Designing a minibinder against the Paracoccus Hpt protein

A phenylalanine, with its broad, oily ring, stands out on one helix of our target, the Hpt protein from Paracoccus. Around it lies a mostly helical site that mixes leucines, an isoleucine and a second phenylalanine with acidic and basic side chains.

The target sequence, which may be one domain of the protein, is: MLDWSRINELRGEVGDDEFQLILELFLDEVEGVIMRLSRRDALRLETDLHFLKGCASNLGFADFGDLCDACERKAAGGRPAEVDIESLLASYAASKRALMGRLDAALHPGRGGRRA

The starting design is a 94-residue minibinder that meets the site with three helices: LNRAEMKIVRAYRELYRQFLEDAEEIIEEGYSGEEAERRIEEAYEEFLRSFIRVLKAIIEQDEMWAELNPLEREMYEEGIEMARRLIEETERML

A model of the two together, with the target as the first chain:
Amino acid sequence: MLDWSRINELRGEVGDDEFQLILELFLDEVEGVIMRLSRRDALRLETDLHFLKGCASNLGFADFGDLCDACERKAAGGRPAEVDIESLLASYAASKRALMGRLDAALHPGRGGRRA
Amino acid sequence: LNRAEMKIVRAYRELYRQFLEDAEEIIEEGYSGEEAERRIEEAYEEFLRSFIRVLKAIIEQDEMWAELNPLEREMYEEGIEMARRLIEETERML
Repeated sequence: MLDWSRINELRGEVGDDEFQLILELFLDEVEGVIMRLSRRDALRLETDLHFLKGCASNLGFADFGDLCDACERKAAGGRPAEVDIESLLASYAASKRALMGRLDAALHPGRGGRRA
Repeated sequence: LNRAEMKIVRAYRELYRQFLEDAEEIIEEGYSGEEAERRIEEAYEEFLRSFIRVLKAIIEQDEMWAELNPLEREMYEEGIEMARRLIEETERML
């Protein structure tokens, strides 16, 4: 789901405080595009899915990236109505939740109880 | 300012706010006036260095996004140009 080697590479380059800001800036850009998808703007659909696929690759959001690729192919093949926007939103939300859970665990090592 | 340029402004404001919090903590520690001034100056220089590192990361992001989204390439390139100017200006302050 996540490519932590890429994430840790960036953290080593900039420092933990800047990393959180840089990640927030990255995710804000991605989420702006995702909100555009939910408006079902057919003129932007293929371009936006291509963009999100690239962003997913950079973040290591493998499942979300695969879904973006499949949806991009539908839009490019003249089938934009078959793009399942709700599945895209759900997959992104799950990937972001996993990212935030991993970041919380990394910041609070040794906390008792179960890790999920 | 376009969206890419506004992102830089937001990053500056967030880093500057962190500097102000650091400066407030230094003042609350009760150092002598001269020592407090020195520590605040060091915090400001660290803010400038952090801004440079964030600007470099923004350039990398905008370069990737310009390639992935040709419809908005000009916007991202304007953000890259602004970030490059600010790196040079900020380095001169150090």

Every structure and outcome here is a computed prediction, with no binding measurement behind it. In each round, a script mutates the current lead, meaning the best binder so far, and only an improvement is carried forward.

Round 1. Q: True or false: Leu71 to His would cost the binder some binding. A: False; predicted binding is retained, and the lead is unchanged. On the binder's third helix, Leu71 rests against target Arg44 and Thr47. Histidine keeps only the Thr47 contact, which suggests that touching Arg44 from here adds little.

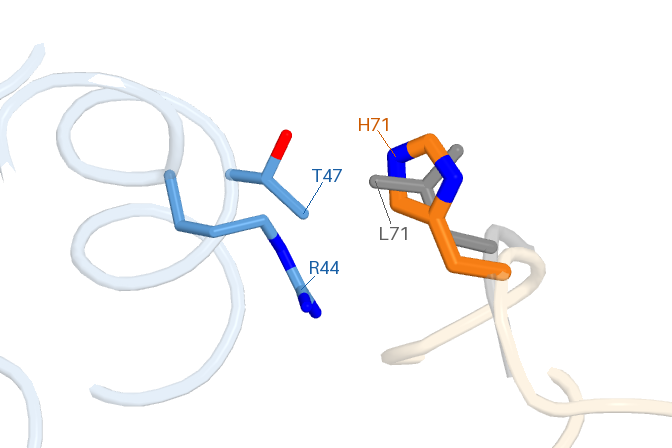
Leu71 to His, with the old side chain in gray, the new one in orange, and target Arg44 and Thr47 in blue. The close-ups each come from a single predicted structure, whose polar contacts are dashed; a bond that most other predictions lack is treated as absent in the text.

Round 2. Q: Suppose Leu68 to Ser were introduced. What would happen to binding? A: It is predicted to weaken. Leu68, on the binder's second helix, covers target Phe51 and Gly54. Serine no longer reaches Gly54, although binder Trp65 picks up target Val30. Glycine has no side chain, so leucine probably fills a hollow that small, polar serine leaves open.

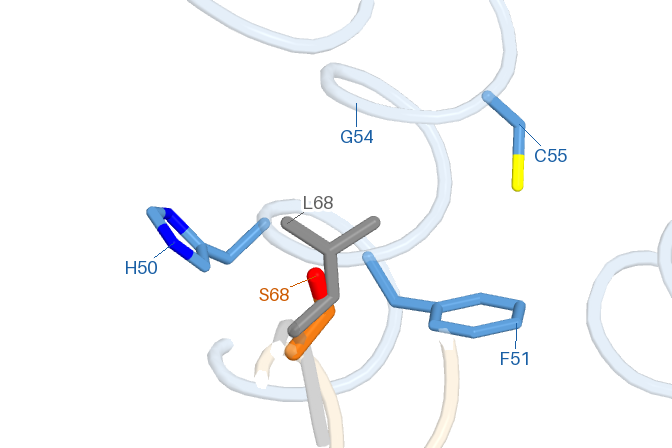
Leu68 to Ser, near target Phe51 and Gly54.

Round 3. Q: Would swapping the current lead for the Arg3 to Gln variant improve our hit? A: No, it is a predicted setback. Arg3, on the binder's first helix, forms a salt bridge with target Glu29. Neutral glutamine finds no lasting contact, so the missing charge pair is the likely cost.

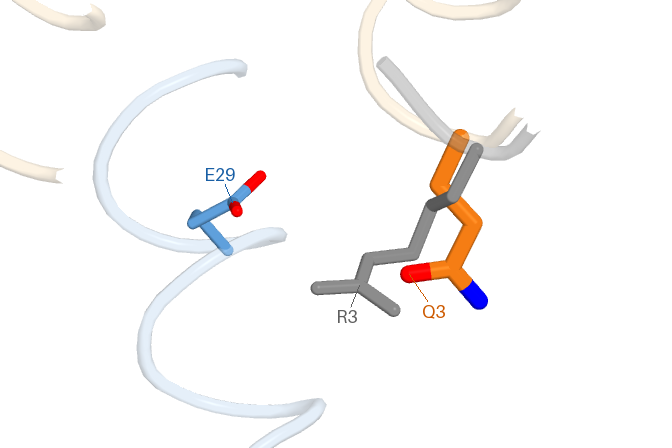
Arg3 to Gln, shown with target Glu29.

Round 4. Q: How does Lys56 to Arg plus Asn69 to Ser compare with the current lead? A: It is predicted to outperform the lead, and both mutations are carried forward. Neither lysine nor arginine at position 56, on the second helix, steadily engages the target. In the following loop, serine touches target Phe51 as asparagine did. These contacts do not explain the gain, and neither mutation can be credited alone.

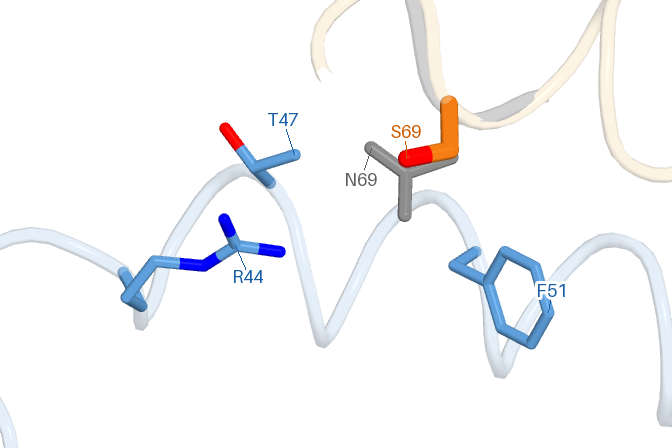
Asn69 to Ser, with target Arg44, Thr47 and Phe51.

Round 5. Q: Does Gln61 to Leu make this a better or a worse binder? A: A better binder, by prediction, and it becomes the current lead. Gln61, on the binder's second helix, hydrogen bonds to the backbone of target Ile22 and leans on target Phe26. Leucine gives up the hydrogen bond and keeps the ring contact. A nonpolar side chain of this shape may suit the oily patch better, since burying an amide means stripping away its water.

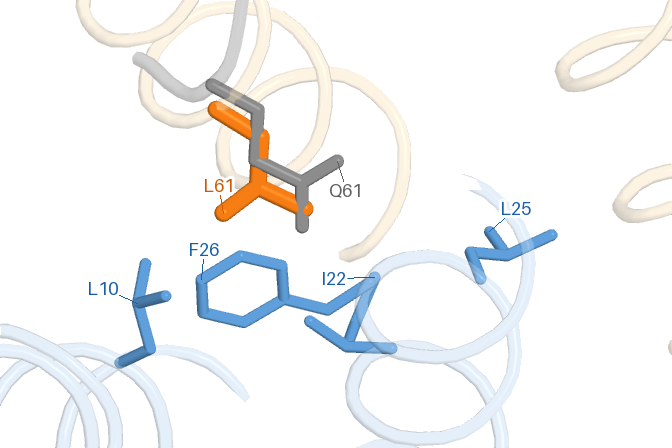
Gln61 to Leu, beside target Ile22 and Phe26.

Round 6. Q: Would a variant with Arg3 to Pro and Leu61 to Ile bind better or worse than the current lead? A: Far worse, as modelled. Proline loses the salt bridge to target Glu29 and may disturb the first helix. Isoleucine still meets target Phe26, but nearby packing shifts: binder Ile58 trades target Leu25 for Phe26, which binder Met64 releases. Either mutation could be responsible.

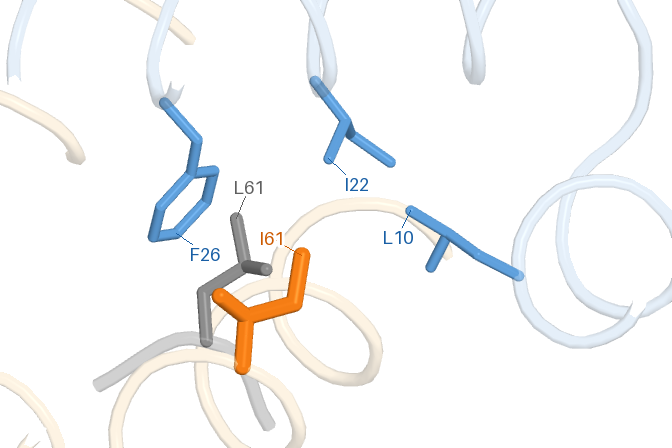
Leu61 to Ile, among target Leu10, Ile22 and Phe26.

Round 7. Q: True or false: Glu60 to Ile with Leu61 to Trp would cost some binding. A: True, and the predicted loss is large. Isoleucine removes a negative charge near target Glu13 but also a contact with target Leu10. Tryptophan spreads across target Leu10, Ile22, Phe26 and Leu59, while binder Val54, Ile58 and Met64 lose contacts. Its bulk may displace the second helix, though the two mutations cannot be separated.

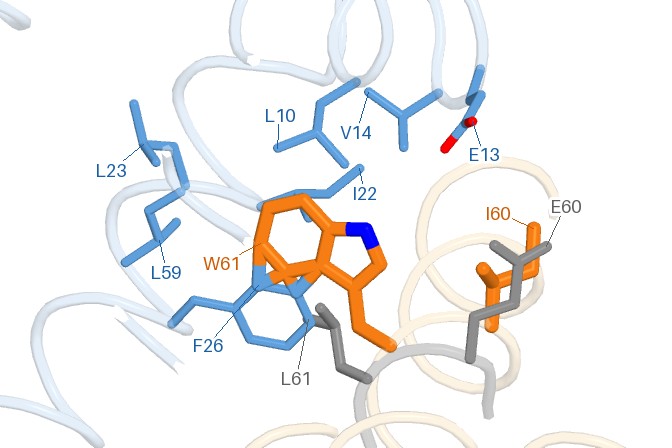
Glu60 to Ile and Leu61 to Trp, with target Leu10, Glu13, Ile22, Phe26 and Leu59.

Round 8. Q: Suppose Ser69 to Glu were introduced. What would happen to binding? A: It is expected to weaken. From the binder's loop, glutamate keeps the contact with target Phe51 and gains a salt bridge to target Arg44, but it also approaches target Asp48. Repulsion, or the cost of holding a charge against a nonpolar ring, may outweigh the new bridge.

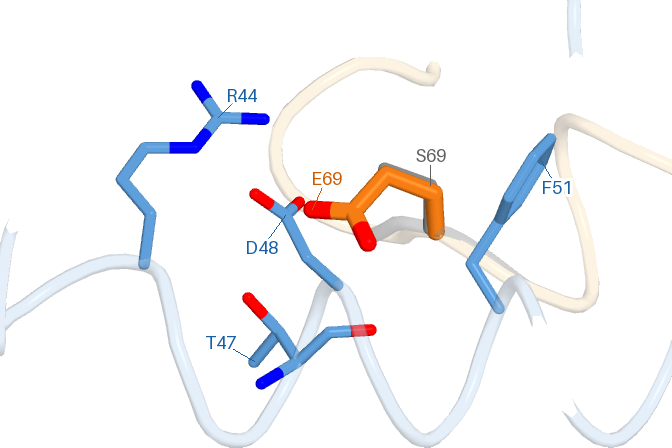
Ser69 to Glu, near target Arg44, Asp48 and Phe51.

Round 9. Q: Would adopting Leu15 to Phe and Tyr76 to Glu improve our hit? A: No, it is a major predicted setback. In the lead, first-helix Leu15 touches target Leu21, and third-helix Tyr76 lies against target Glu29 and hydrogen bonds to it. The variant cannot be placed reliably on the target, so its contacts are unknown. Setting one acid against another is a plausible problem, as is crowding by phenylalanine.

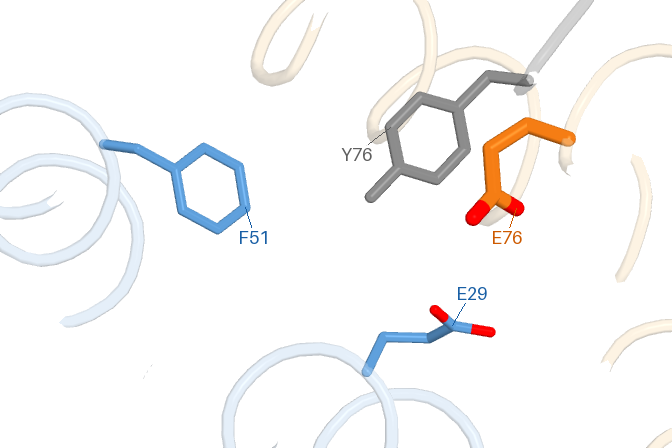
Tyr76 to Glu, with target Glu29 and Phe51.

Round 10. Q: How does Ser50 to Arg plus Glu72 to Met compare with the current lead? A: It is predicted to underperform badly. On the second helix, arginine replaces a hydrogen bond to target Glu18 with a salt bridge. On the third, methionine abandons bridges to target Arg36 and Arg44 and settles against target Phe51. Binder Arg3 also loses its bridge to target Glu29. The broken charge pairs probably matter more than the added one.

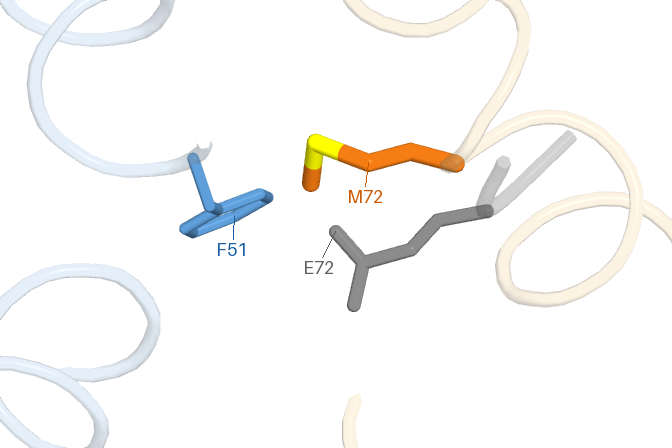
Glu72 to Met near target Phe51, with the old binder overlaid on the new pose.

Round 11. Q: Do Leu61 to Val and Ser69 to Val make a better or a worse binder? A: A much worse one, by prediction. The valines keep their predecessors' partners, target Phe26 and Phe51 respectively. However, binder Ile58, Met64 and Trp65 slip away from target Leu25, Phe26 and Glu29. Valine branches close to the backbone, which could unsettle either the helix or the loop.

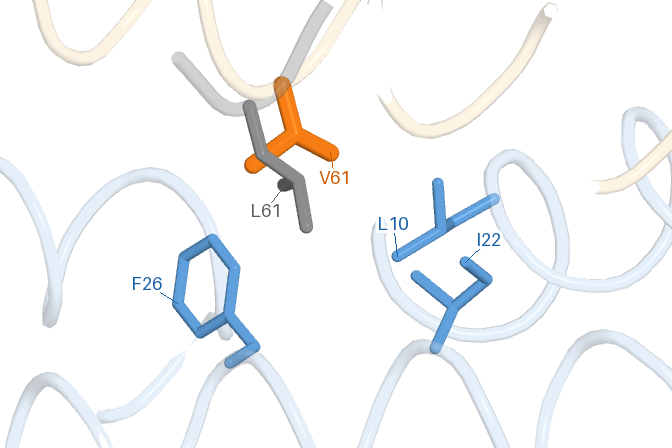
Leu61 to Val, with target Leu10, Ile22 and Phe26.

Round 12. Q: Would a variant with Ala11 to Ser and Val54 to Trp bind better or worse than the current lead? A: Far worse, as computed. Binder Ala11, on the first helix, only grazes target Leu21 and Leu25, while second-helix Val54 nestles among target Glu18, Leu21 and Ile22. No trustworthy arrangement emerges for the variant. Tryptophan may be too big for that space, though serine could contribute.

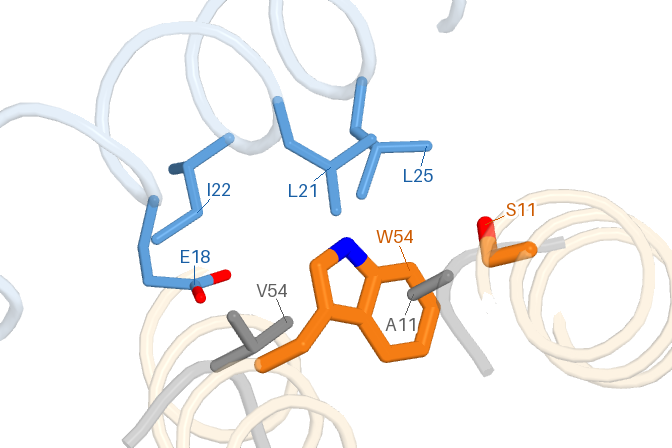
Ala11 to Ser and Val54 to Trp, around target Glu18, Leu21, Ile22 and Leu25.

Round 13. Q: True or false: Arg3 to Val with Pro70 to Ile would cost some binding. A: True, predicted binding drops. Valine still touches target Glu29 but cannot pair with its charge, and several binder side chains gain contact with target Phe26 as others lose their partners. Position 70, on the third helix, just brushes target Thr47 either way. As in round 3, the lost salt bridge is a likely cause.

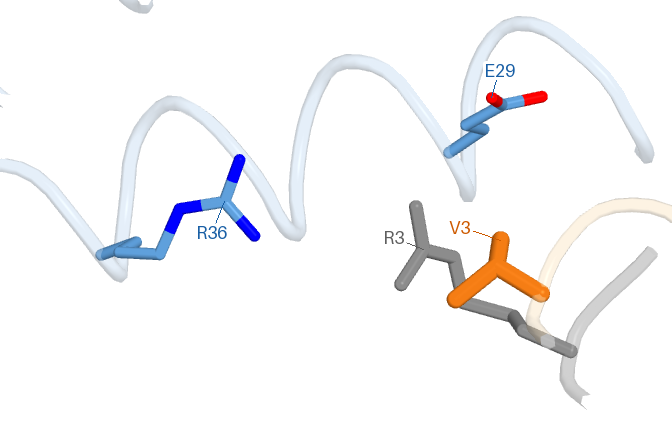
Arg3 to Val, with target Glu29 and Arg36.

Round 14. Q: Suppose Leu71 to Ile were introduced. What would happen to binding? A: Little change is predicted, so leucine stays. Both isomers rest on target Thr47, and binder Tyr76 gains a contact with target Phe51 without evident benefit. Position 71 again looks tolerant.

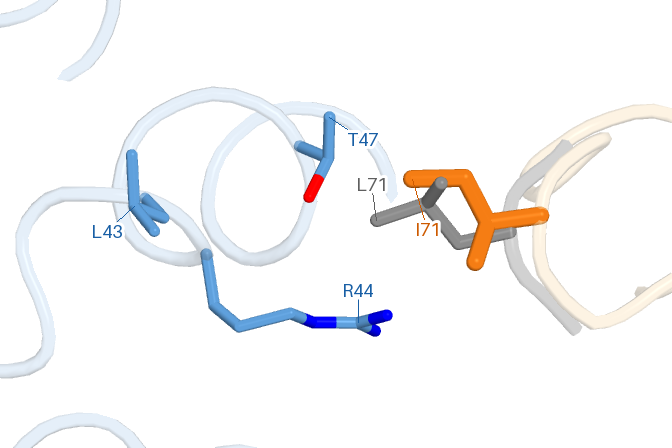
Leu71 to Ile, beside target Leu43, Arg44 and Thr47.

Round 15. Q: Would adopting Ile58 to Thr and Leu68 to Ile improve our hit? A: No, the predicted setback is large. On the second helix, threonine hardly reaches target Leu25, which binder Ile58 covered. Isoleucine at 68 keeps target Phe51 but loses Gly54, as serine did, and binder Leu71 leaves target Thr47. Thinner nonpolar packing at either mutated position could explain the drop.

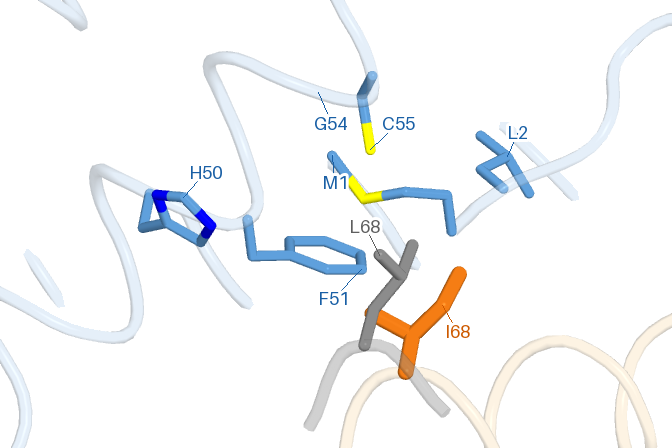
Leu68 to Ile, near target His50, Phe51, Gly54 and Cys55.

Round 16. Q: How does Ile58 to Met compare with the current lead? A: It is predicted to roughly match the lead, which stays in place. Methionine lies against target Leu25 just as isoleucine does, suggesting that another nonpolar side chain of similar volume can do this job.

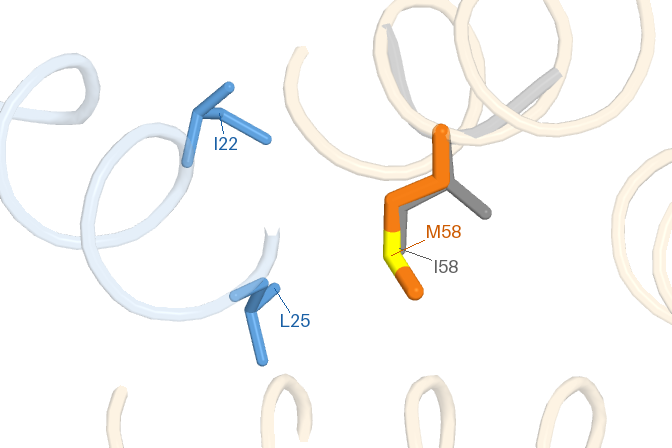
Ile58 to Met, with target Ile22 and Leu25.

Round 17. Q: Do Leu61 to Tyr and Leu71 to Val make a better or a worse binder? A: A far worse binder, as modelled. Tyrosine keeps target Phe26 and adds target Leu10 and Ile22, while the shorter valine only skims target Arg44 and Thr47. Given the earlier tolerance at 71, crowding at 61 is the stronger suspect, but this pairing cannot prove it.

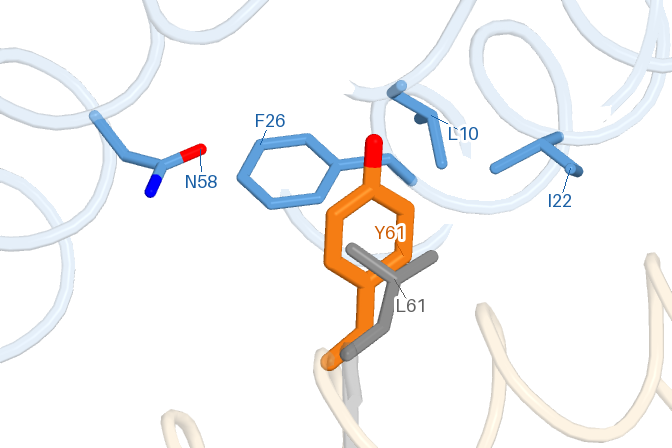
Leu61 to Tyr, among target Leu10, Ile22, Phe26 and Asn58.

Round 18. Q: Would a variant with Asp62 to Phe and Glu72 to Asp bind better or worse than the current lead? A: Better, by prediction, and both mutations are kept. Position 62, on the second helix, has no persistent target contact before or after. The shorter acid at 72 preserves the bridges to target Arg36 and Arg44, despite nearing target Asp48. Binder Lys7 gains a bridge to target Asp28, binder Leu71 reaches target Arg44, and target Phe51 exchanges binder Ser69 for Tyr76. A subtle reseating may explain the gain, but neither mutation is isolated.

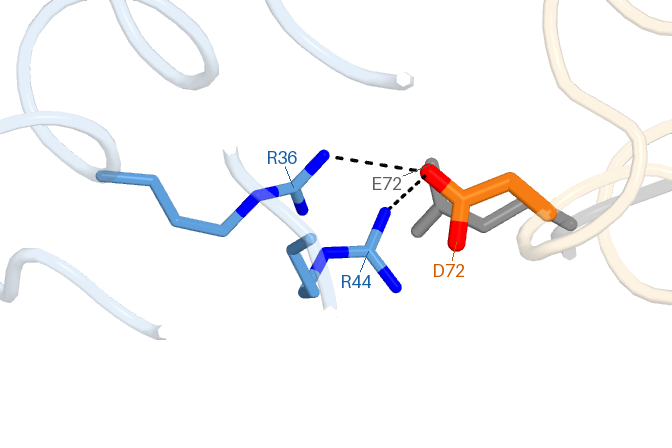
Glu72 to Asp, with target Arg36 and Arg44.

The best design overall carries Lys56 to Arg, Gln61 to Leu, Asp62 to Phe, Asn69 to Ser and Glu72 to Asp. It is predicted to bind far better than the start, with a confidently modelled interface.

Its sequence is: LNRAEMKIVRAYRELYRQFLEDAEEIIEEGYSGEEAERRIEEAYEEFLRSFIRVLRAIIELFEMWAELSPLDREMYEEGIEMARRLIEETERML

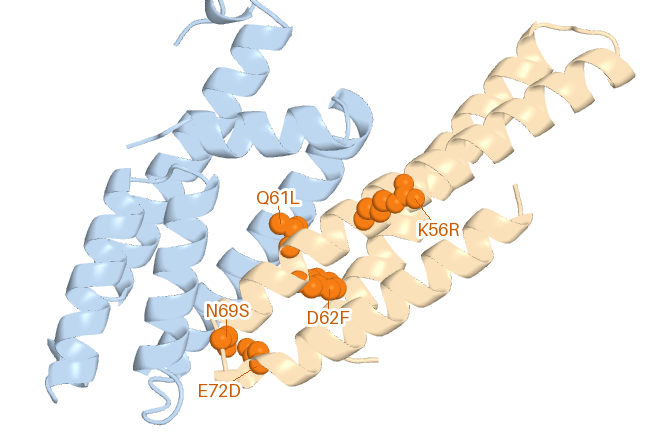
The final complex, with the target in pale blue, the binder in pale orange, and side chains that differ from the start as orange spheres.

What does this target want from a binder? The predictions favor a closely fitted nonpolar face on the second helix. Binder Val54, Ile58, Leu61, Met64, Trp65 and Leu68 together cover target Leu21, Ile22, Leu25, Phe26, Phe51 and Gly54. Leucine is the best option tried at binder positions 61 and 68. Position 58 also accepts methionine, and 71 accepts histidine or isoleucine.

Around that face, the predictions favor complementary polar groups: arginine at binder position 3 and a hydrogen-bonding tyrosine at 76 for target Glu29, and an acid at 72 for target Arg36 and Arg44. They disfavor removing those partners, shrinking 68 to serine or placing glutamate at 69. Large aromatics at 54 or 61, and isoleucine or valine at 61, also look best avoided, although each appears only alongside another mutation.